The binder, an antibody Fv, covers a patch of helix, strand and loop on a MarR-family transcriptional regulator from Desulfovibrionaceae. Small and hydrophobic side chains make up much of this surface, with charged residues scattered around them. Structure-based predictions, rather than experiments, are the source of every structure and binding outcome described here.

Target sequence: MRDFDDVMPLFMTLGAVLTTFARIERRPVDFGLGVTLYPAEVHMLSALDLAGGAGVTGLAASCGVTKGAVSQMVKRLAAKGLVAREPDEPRGRVVLTPLGQAVSRAHFEFHKAHDREFLDYLRGLSEQDYAVCREMCRRMKAWMEAYPE

Starting design: VH: DVQLQESGPSLVKPSQTLSLTCSVTGDSLTSDLWSWIRKFPGNRLEYMGFVTFEGTTYYNPSLKSRISITRDTSKNQYYLDLNSVTTEDTATYYCANEILGYWGQGTLVTVSA VL: DIVLTQSPATLSVTPGNSVSLSCRASQSVRKYLHWYQQKSHESPRLLIKYASTLHSGIPSRFSGSGSGTDFTLSINSVETEDFGMYFCQQSDELPVTFGGGTKLEIK

Backbone model:
Amino acid sequence: MRDFDDVMPLFMTLGAVLTTFARIERRPVDFGLGVTLYPAEVHMLSALDLAGGAGVTGLAASCGVTKGAVSQMVKRLAAKGLVAREPDEPRGRVVLTPLGQAVSRAHFEFHKAHDREFLDYLRGLSEQDYAVCREMCRRMKAWMEAYPE
Amino acid sequence: DVQLQESGPSLVKPSQTLSLTCSVTGDSLTSDLWSWIRKFPGNRLEYMGFVTFEGTTYYNPSLKSRISITRDTSKNQYYLDLNSVTTEDTATYYCANEILGYWGQGTLVTVSA
Amino acid sequence: DIVLTQSPATLSVTPGNSVSLSCRASQSVRKYLHWYQQKSHESPRLLIKYASTLHSGIPSRFSGSGSGTDFTLSINSVETEDFGMYFCQQSDELPVTFGGGTKLEIK
């Protein structure tokens, strides 16, 4: 087992990463076509893109937020013409519009172009090392979701 | 239910501006992206553009600066203006929220002298 | 612009038989490919969305498959009300584009 003193620098690095990420994520991004979104909104569009549509419960789970927060965000995104709620389904399924597709694609291409070095590092990991990274992220998510108020 | 209805002239002279209105009725809060699509003789469909509730627009580059799509939120209407029309703009014009499957009935606009 | 090529242009079928209509995209549209039916003097009717999801109220004899560049609309046991035009549409990139259509007609 690693010594506690060996693990603490990793914790400090994680803290710095989270602080930096939060600062970056506060800034709205203009995707062209007059569409400006906060990162949380963009991440919801990406989640919808990946799933091909989702209900509010599924979005809450995948985005790590409450159902109430999802419902409010869906209203804002619908007003921007980025999503549509299918009215005939129980609680309504949320899908992307063509504009929402374009924004999700632009977000992906932005990261592909600007995060290339780090993404290439991840793509170059062995299957074993990549599996360790996935498990670590999964454990961190569970730890943070269970964190005391 | 959302219902869309096109209105406007059925005949327009070359070089004039084609102006159409789409009236939206029913519960429209499921999506606020409102599109214009036209169908030419010979069954070719062309996506013209959209406007959102917040006023964001997109225009097909094939129409360049000839097209303008606007809206009036107080009337629940949105509008198509197509400038400098020619006989090649003769088509059936639809307003639509096509992702949800809502289409107006369509209005044939003929461009001729 | 993404070009969608539909084949065949015309398909003649005896009611009760099954048919398949093809749509090919000039580049991947992932699963953002949708199918419409349009009968004479009617507006387009959405049948299939996202390649394979049946739109609400559409009979189950309609189904869709494919991803990327090659897509198929299948109609099991064609009924007389199914004759008309069929269009594919992609929404992966703006501008939204449509295929040239397949006319389904009685044999």

Numbering is sequential along each chain and follows no antibody convention. At the outset, the heavy chain lies mainly over target residues Ala78 to Arg85 and Thr97 to Leu99, while the light chain reaches Asp49, Glu86, Asp88 and the stretch from Val95 to Arg105. Each step makes an edit to the baseline, the best design up to that point, and is compared with it.

Heavy-chain Phe50→Met, in CDR-H2, ranks worse than the starting design, which remains the baseline. Both side chains pack against target Leu99, so the contact itself survives. A plausible reading is that the broad, rigid ring covers this helical leucine better than a slender, flexible methionine can.

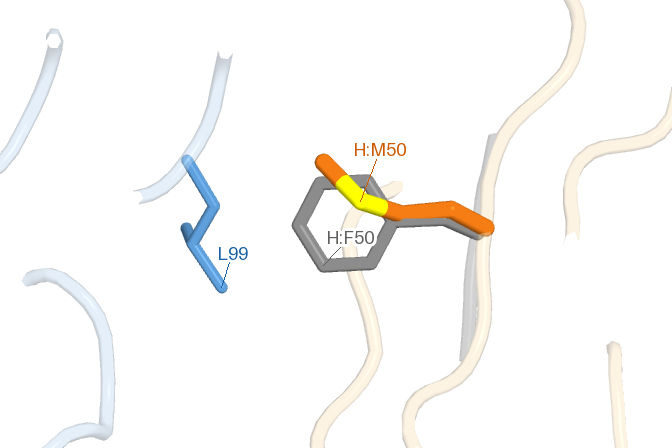
Heavy-chain Phe50→Met beside target Leu99, with the old side chain in gray, the new one in orange and target residues in blue. Each close-up shows one of several predicted models, with close polar atoms joined by dashes; the text goes by what most predictions agree on, which may be fewer bonds.

With heavy-chain Ile99→Thr, in CDR-H3, the design is predicted to bind more tightly and becomes the baseline. Isoleucine packs against target Thr97 and Pro98, whereas threonine only grazes these two, along with Ala84, Val95 and Leu96. Lighter contact does not readily explain a gain. Threonine keeps the branched shape but is smaller and more polar, and it may simply be easier to accommodate beside the target's strands.

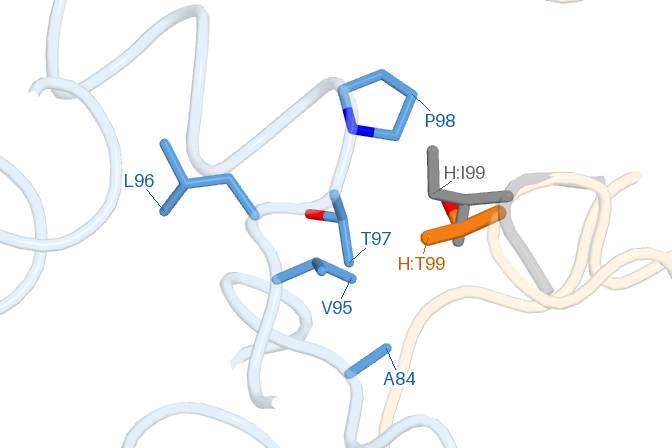
Heavy-chain Ile99→Thr with target Ala84, Val95, Leu96, Thr97 and Pro98.

The modelled interaction gets stronger with heavy-chain Asp32→Gly, in CDR-H1, and the edit is carried forward. Aspartate makes a backbone-to-backbone hydrogen bond with target Ala78 and rests against Ala84. Glycine gives up that packing, keeps the bond and adds another to the backbone of Val83. Nearby, heavy-chain Thr30 gains a backbone bond with target Ala79, and heavy-chain Ser31 bonds to the backbone of target Arg85. Farther off, light-chain Ser56 loses touch with target Asp88. Removing a charged side chain probably lets the loop settle closer to the target's main chain.

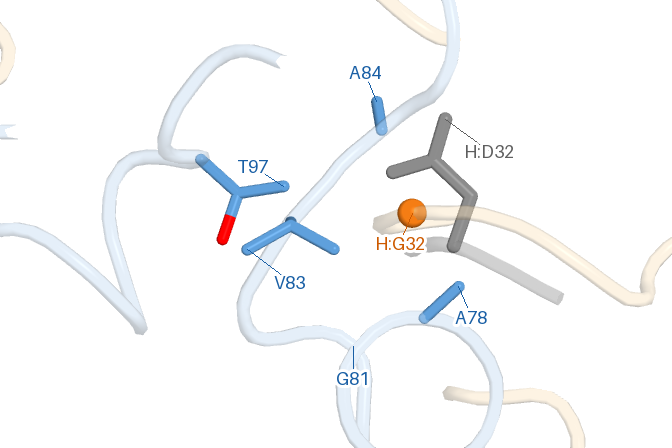
Heavy-chain Asp32→Gly with target Ala78, Gly81, Val83, Ala84 and Thr97.

Light-chain Ser56→Gly, in CDR-L2, leaves the ranking about the same and is not kept. In the current baseline the serine has no persistent contact with the target, and glycine makes none either, so removing the hydroxyl appears to cost the interface little.

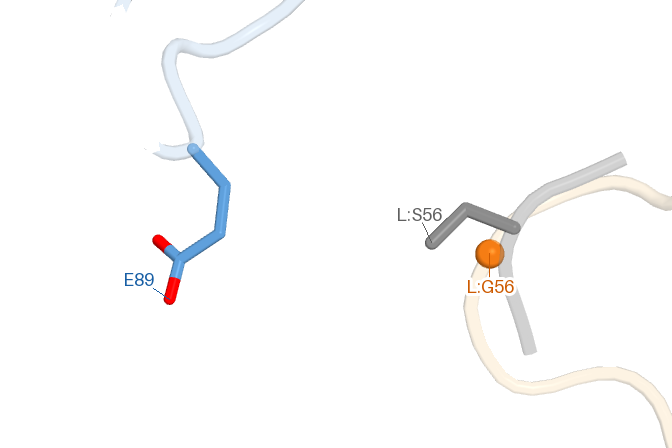
Light-chain Ser56→Gly with target Glu89.

Heavy-chain Ser31→Asn, in CDR-H1, is predicted to bind more tightly and joins the baseline. Asparagine preserves the serine's hydrogen bond to the backbone of target Arg85 and also packs against Ala84 and Arg85. The larger amide seems to suit this strand because it offers both a hydrogen-bonding group and more surface to lay against it. The gain comes even though heavy-chain Gly32 loses its backbone bond with target Val83, so that bond is unlikely to be essential.

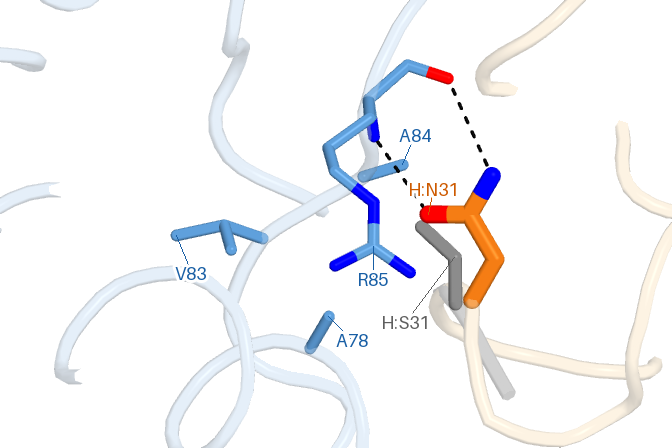
Heavy-chain Ser31→Asn with target Ala78, Val83, Ala84 and Arg85.

For heavy-chain Phe53→Tyr, in CDR-H2, the modelled interaction is essentially unchanged, and the baseline retains phenylalanine. Either ring lies against target Ala79, and the added hydroxyl finds no partner on the target. A hydrogen bond from light-chain Ser91 to target Gln101 drops out with no evident penalty.

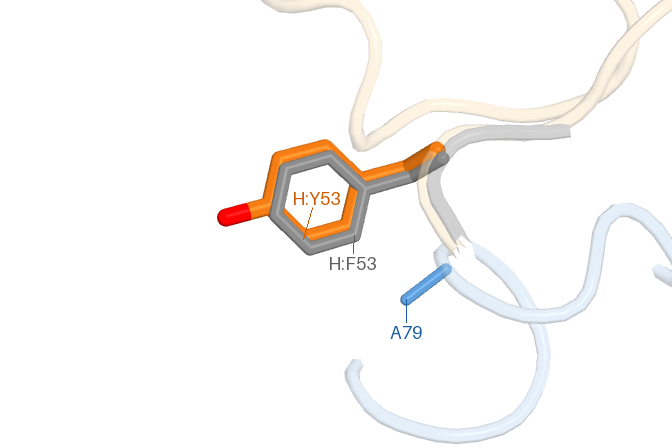
Heavy-chain Phe53→Tyr with target Ala79.

Light-chain Leu94→Asp, in CDR-L3, is predicted to bind far more weakly and is discarded. Leucine packs against target Pro98 and Leu99, while aspartate holds no lasting contact. These two hydrophobic residues at the start of a helix offer a carboxylate no complementary charge. The large loss probably reflects both the missing packing and the cost of bringing a charged group toward a nonpolar patch.

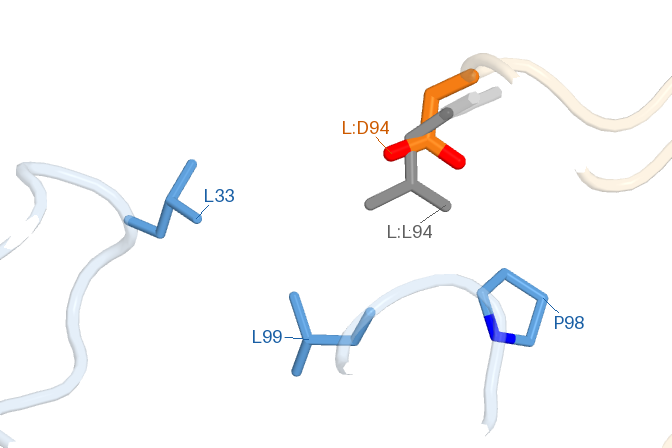
Light-chain Leu94→Asp with target Leu33, Pro98 and Leu99.

Light-chain Lys31→Arg, in CDR-L1, ranks about level with the baseline, so lysine stays. Each residue forms a hydrogen bond to the backbone of target Asp49. The guanidinium group adds no new interaction, which suggests that either long, basic side chain serves here.

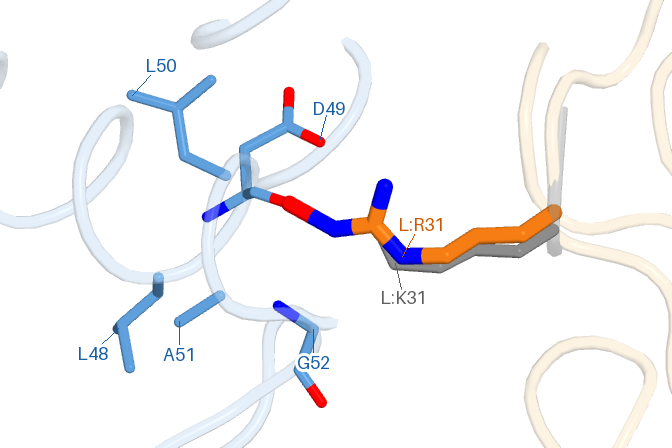
Light-chain Lys31→Arg with target Leu48, Asp49, Leu50, Ala51 and Gly52.

The modelled interaction gets weaker with heavy-chain Gly32→Ala, in CDR-H1, and glycine is retained. Alanine packs against target Gly81 but lacks the backbone hydrogen bond to Ala78. Heavy-chain Asn31 also comes away from target Ala84, and light-chain Ser91 loses its bond to target Gln101. Glycine has now outranked both a charged residue and a small neutral one at this position, so the removal of charge is unlikely to be its whole advantage. The loop may need the close approach or the backbone freedom that comes with having no side chain.

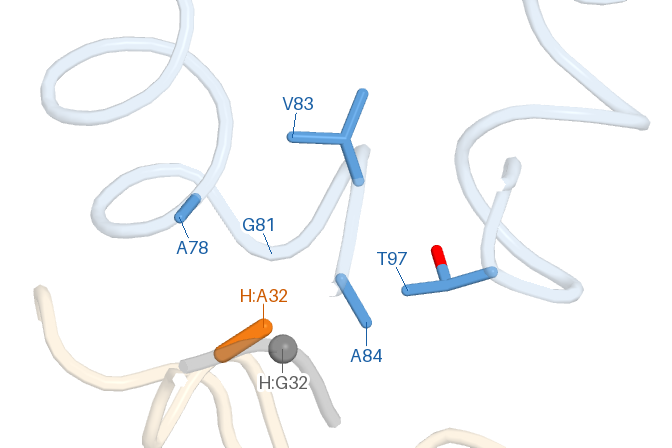
Heavy-chain Gly32→Ala with target Ala78, Gly81, Val83, Ala84 and Thr97.

Light-chain Glu93→Arg, in CDR-L3, makes little difference to predicted binding and is not adopted. Glutamate only brushes target Arg105, whereas arginine packs against it and brings two positive charges close together. The added contact may offset the repulsion, or both may count for little if the site is open to solvent. The salt bridge to target Arg105 in the baseline comes from the neighboring light-chain Asp92.

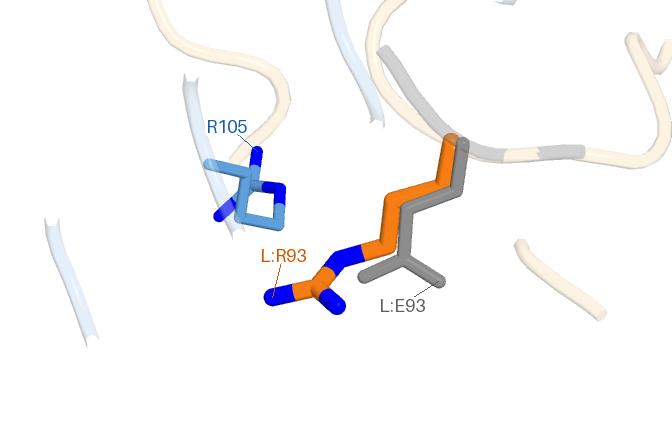
Light-chain Glu93→Arg with target Arg105.

With light-chain Ser91→Tyr, also in CDR-L3, the ranking holds roughly steady and the baseline stands. Serine packs against target Pro98 and hydrogen-bonds to Gln101, and tyrosine keeps only the packing. Its neighbors adjust: light-chain Tyr32 picks up a hydrogen bond to target Gln101, and light-chain Tyr50 shifts from target Val95 to Gly52. The ring thus appears to be accommodated through an even exchange of contacts.

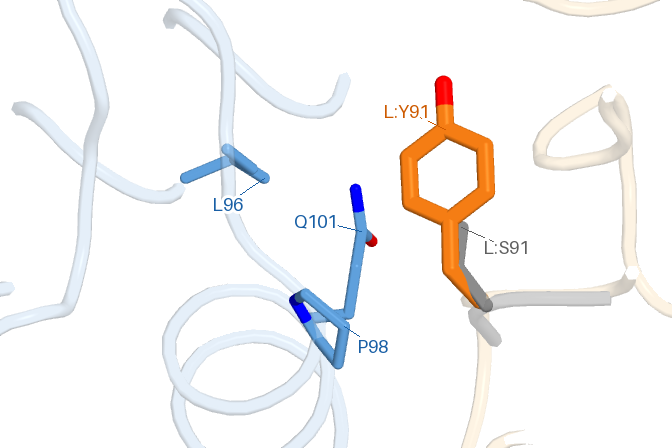
Light-chain Ser91→Tyr with target Leu96, Pro98 and Gln101.

Heavy-chain Leu100→Phe, in CDR-H3, ranks far worse and is set aside. Leucine lies against Ala84 and Glu86 on a target strand, while phenylalanine leaves both and makes only glancing contact with Pro98. The change spreads, as heavy-chain Glu98 comes to rest on target Thr97 and light-chain Leu94 loses target Pro98. The likely cause is that the larger, stiffer ring cannot fit the leucine's space and displaces the binder. Hydrophobic character alone does not seem sufficient here.

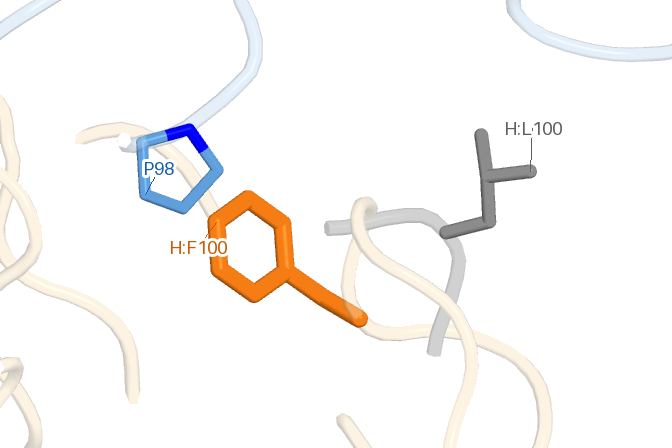
Heavy-chain Leu100→Phe with target Pro98, the old binder superimposed on the new pose.

Predicted binding is about the same for light-chain Val96→Ile, in CDR-L3, so valine remains. Both branched side chains pack against target Pro98. There appears to be room for the extra carbon, but it reaches no additional target residue.

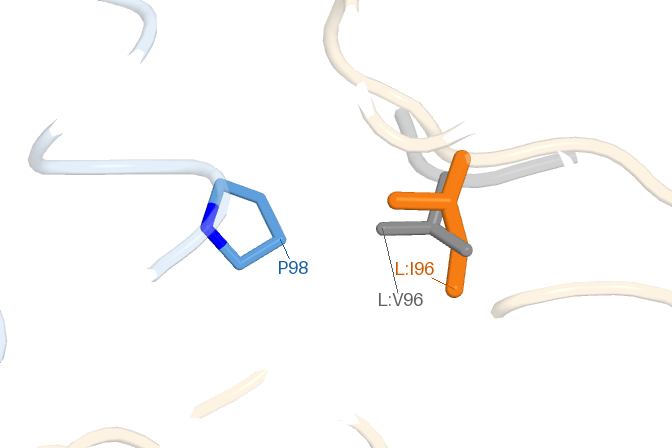
Light-chain Val96→Ile with target Pro98.

Heavy-chain Tyr58→Phe, in CDR-H2, ranks much like the baseline and is not carried forward. Either ring makes only marginal contact with Leu33 in a target loop. The hydroxyl has no hydrogen bond to the target to lose, which is consistent with the neutral result.

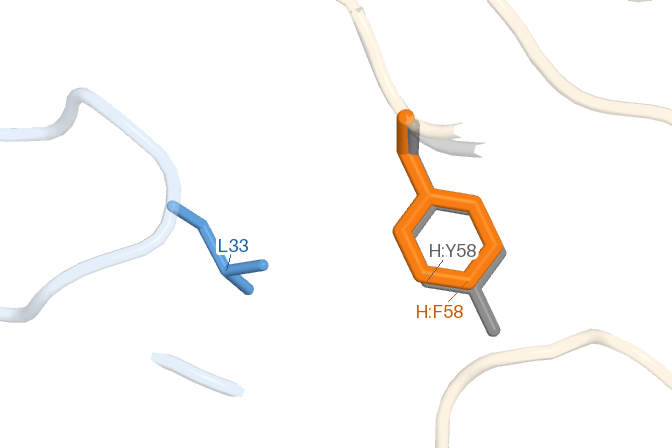
Heavy-chain Tyr58→Phe with target Leu33.

The best design overall carries heavy-chain Ser31→Asn + Asp32→Gly + Ile99→Thr, with the light chain unchanged. It ranks far better than the starting design, and its interface is predicted with moderate confidence.

Final design: VH: DVQLQESGPSLVKPSQTLSLTCSVTGDSLTNGLWSWIRKFPGNRLEYMGFVTFEGTTYYNPSLKSRISITRDTSKNQYYLDLNSVTTEDTATYYCANETLGYWGQGTLVTVSA VL: DIVLTQSPATLSVTPGNSVSLSCRASQSVRKYLHWYQQKSHESPRLLIKYASTLHSGIPSRFSGSGSGTDFTLSINSVETEDFGMYFCQQSDELPVTFGGGTKLEIK

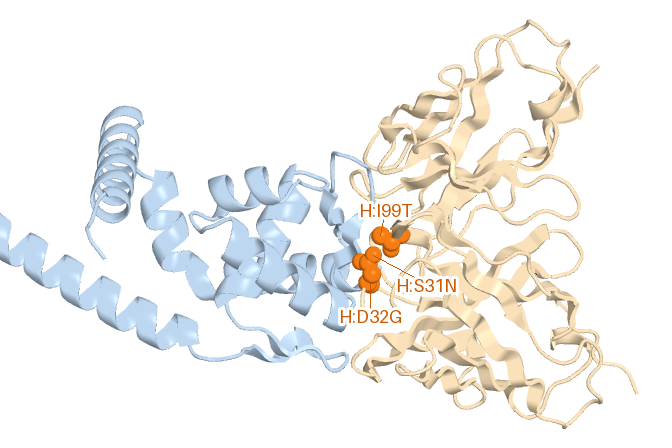
The whole final complex, with the target in pale blue, the binder in pale orange and the side chains that differ from the start as orange spheres.

Against this target, the predictions favor a CDR-H1 that lies close along the main chain from target Ala78 to Arg85. Glycine is preferred at heavy-chain position 32, and asparagine at 31 both packs and hydrogen-bonds. In CDR-H3, they favor the smaller, polar threonine over isoleucine at heavy-chain 99, and leucine at heavy-chain 100 against target Ala84 and Glu86. Target Pro98 and Leu99 call for well-fitting hydrophobic cover, notably from light-chain Leu94 and heavy-chain Phe50.

Around these sites, the model keeps salt bridges from light-chain Arg30, Lys49 and Asp92 to target Asp49, Glu86 and Arg105, respectively. Heavy-chain Leu33 also packs across target Gly81 and Thr97 to Leu99, although no step tests these four binder residues. The edits tried at heavy-chain 53 and 58 and at light-chain 31, 56, 91, 93 and 96 are tolerated without clear gain. The predictions argue most strongly against an acidic residue at light-chain 94 and a bulky ring at heavy-chain 100, and also against alanine or aspartate at heavy-chain 32 and methionine at heavy-chain 50.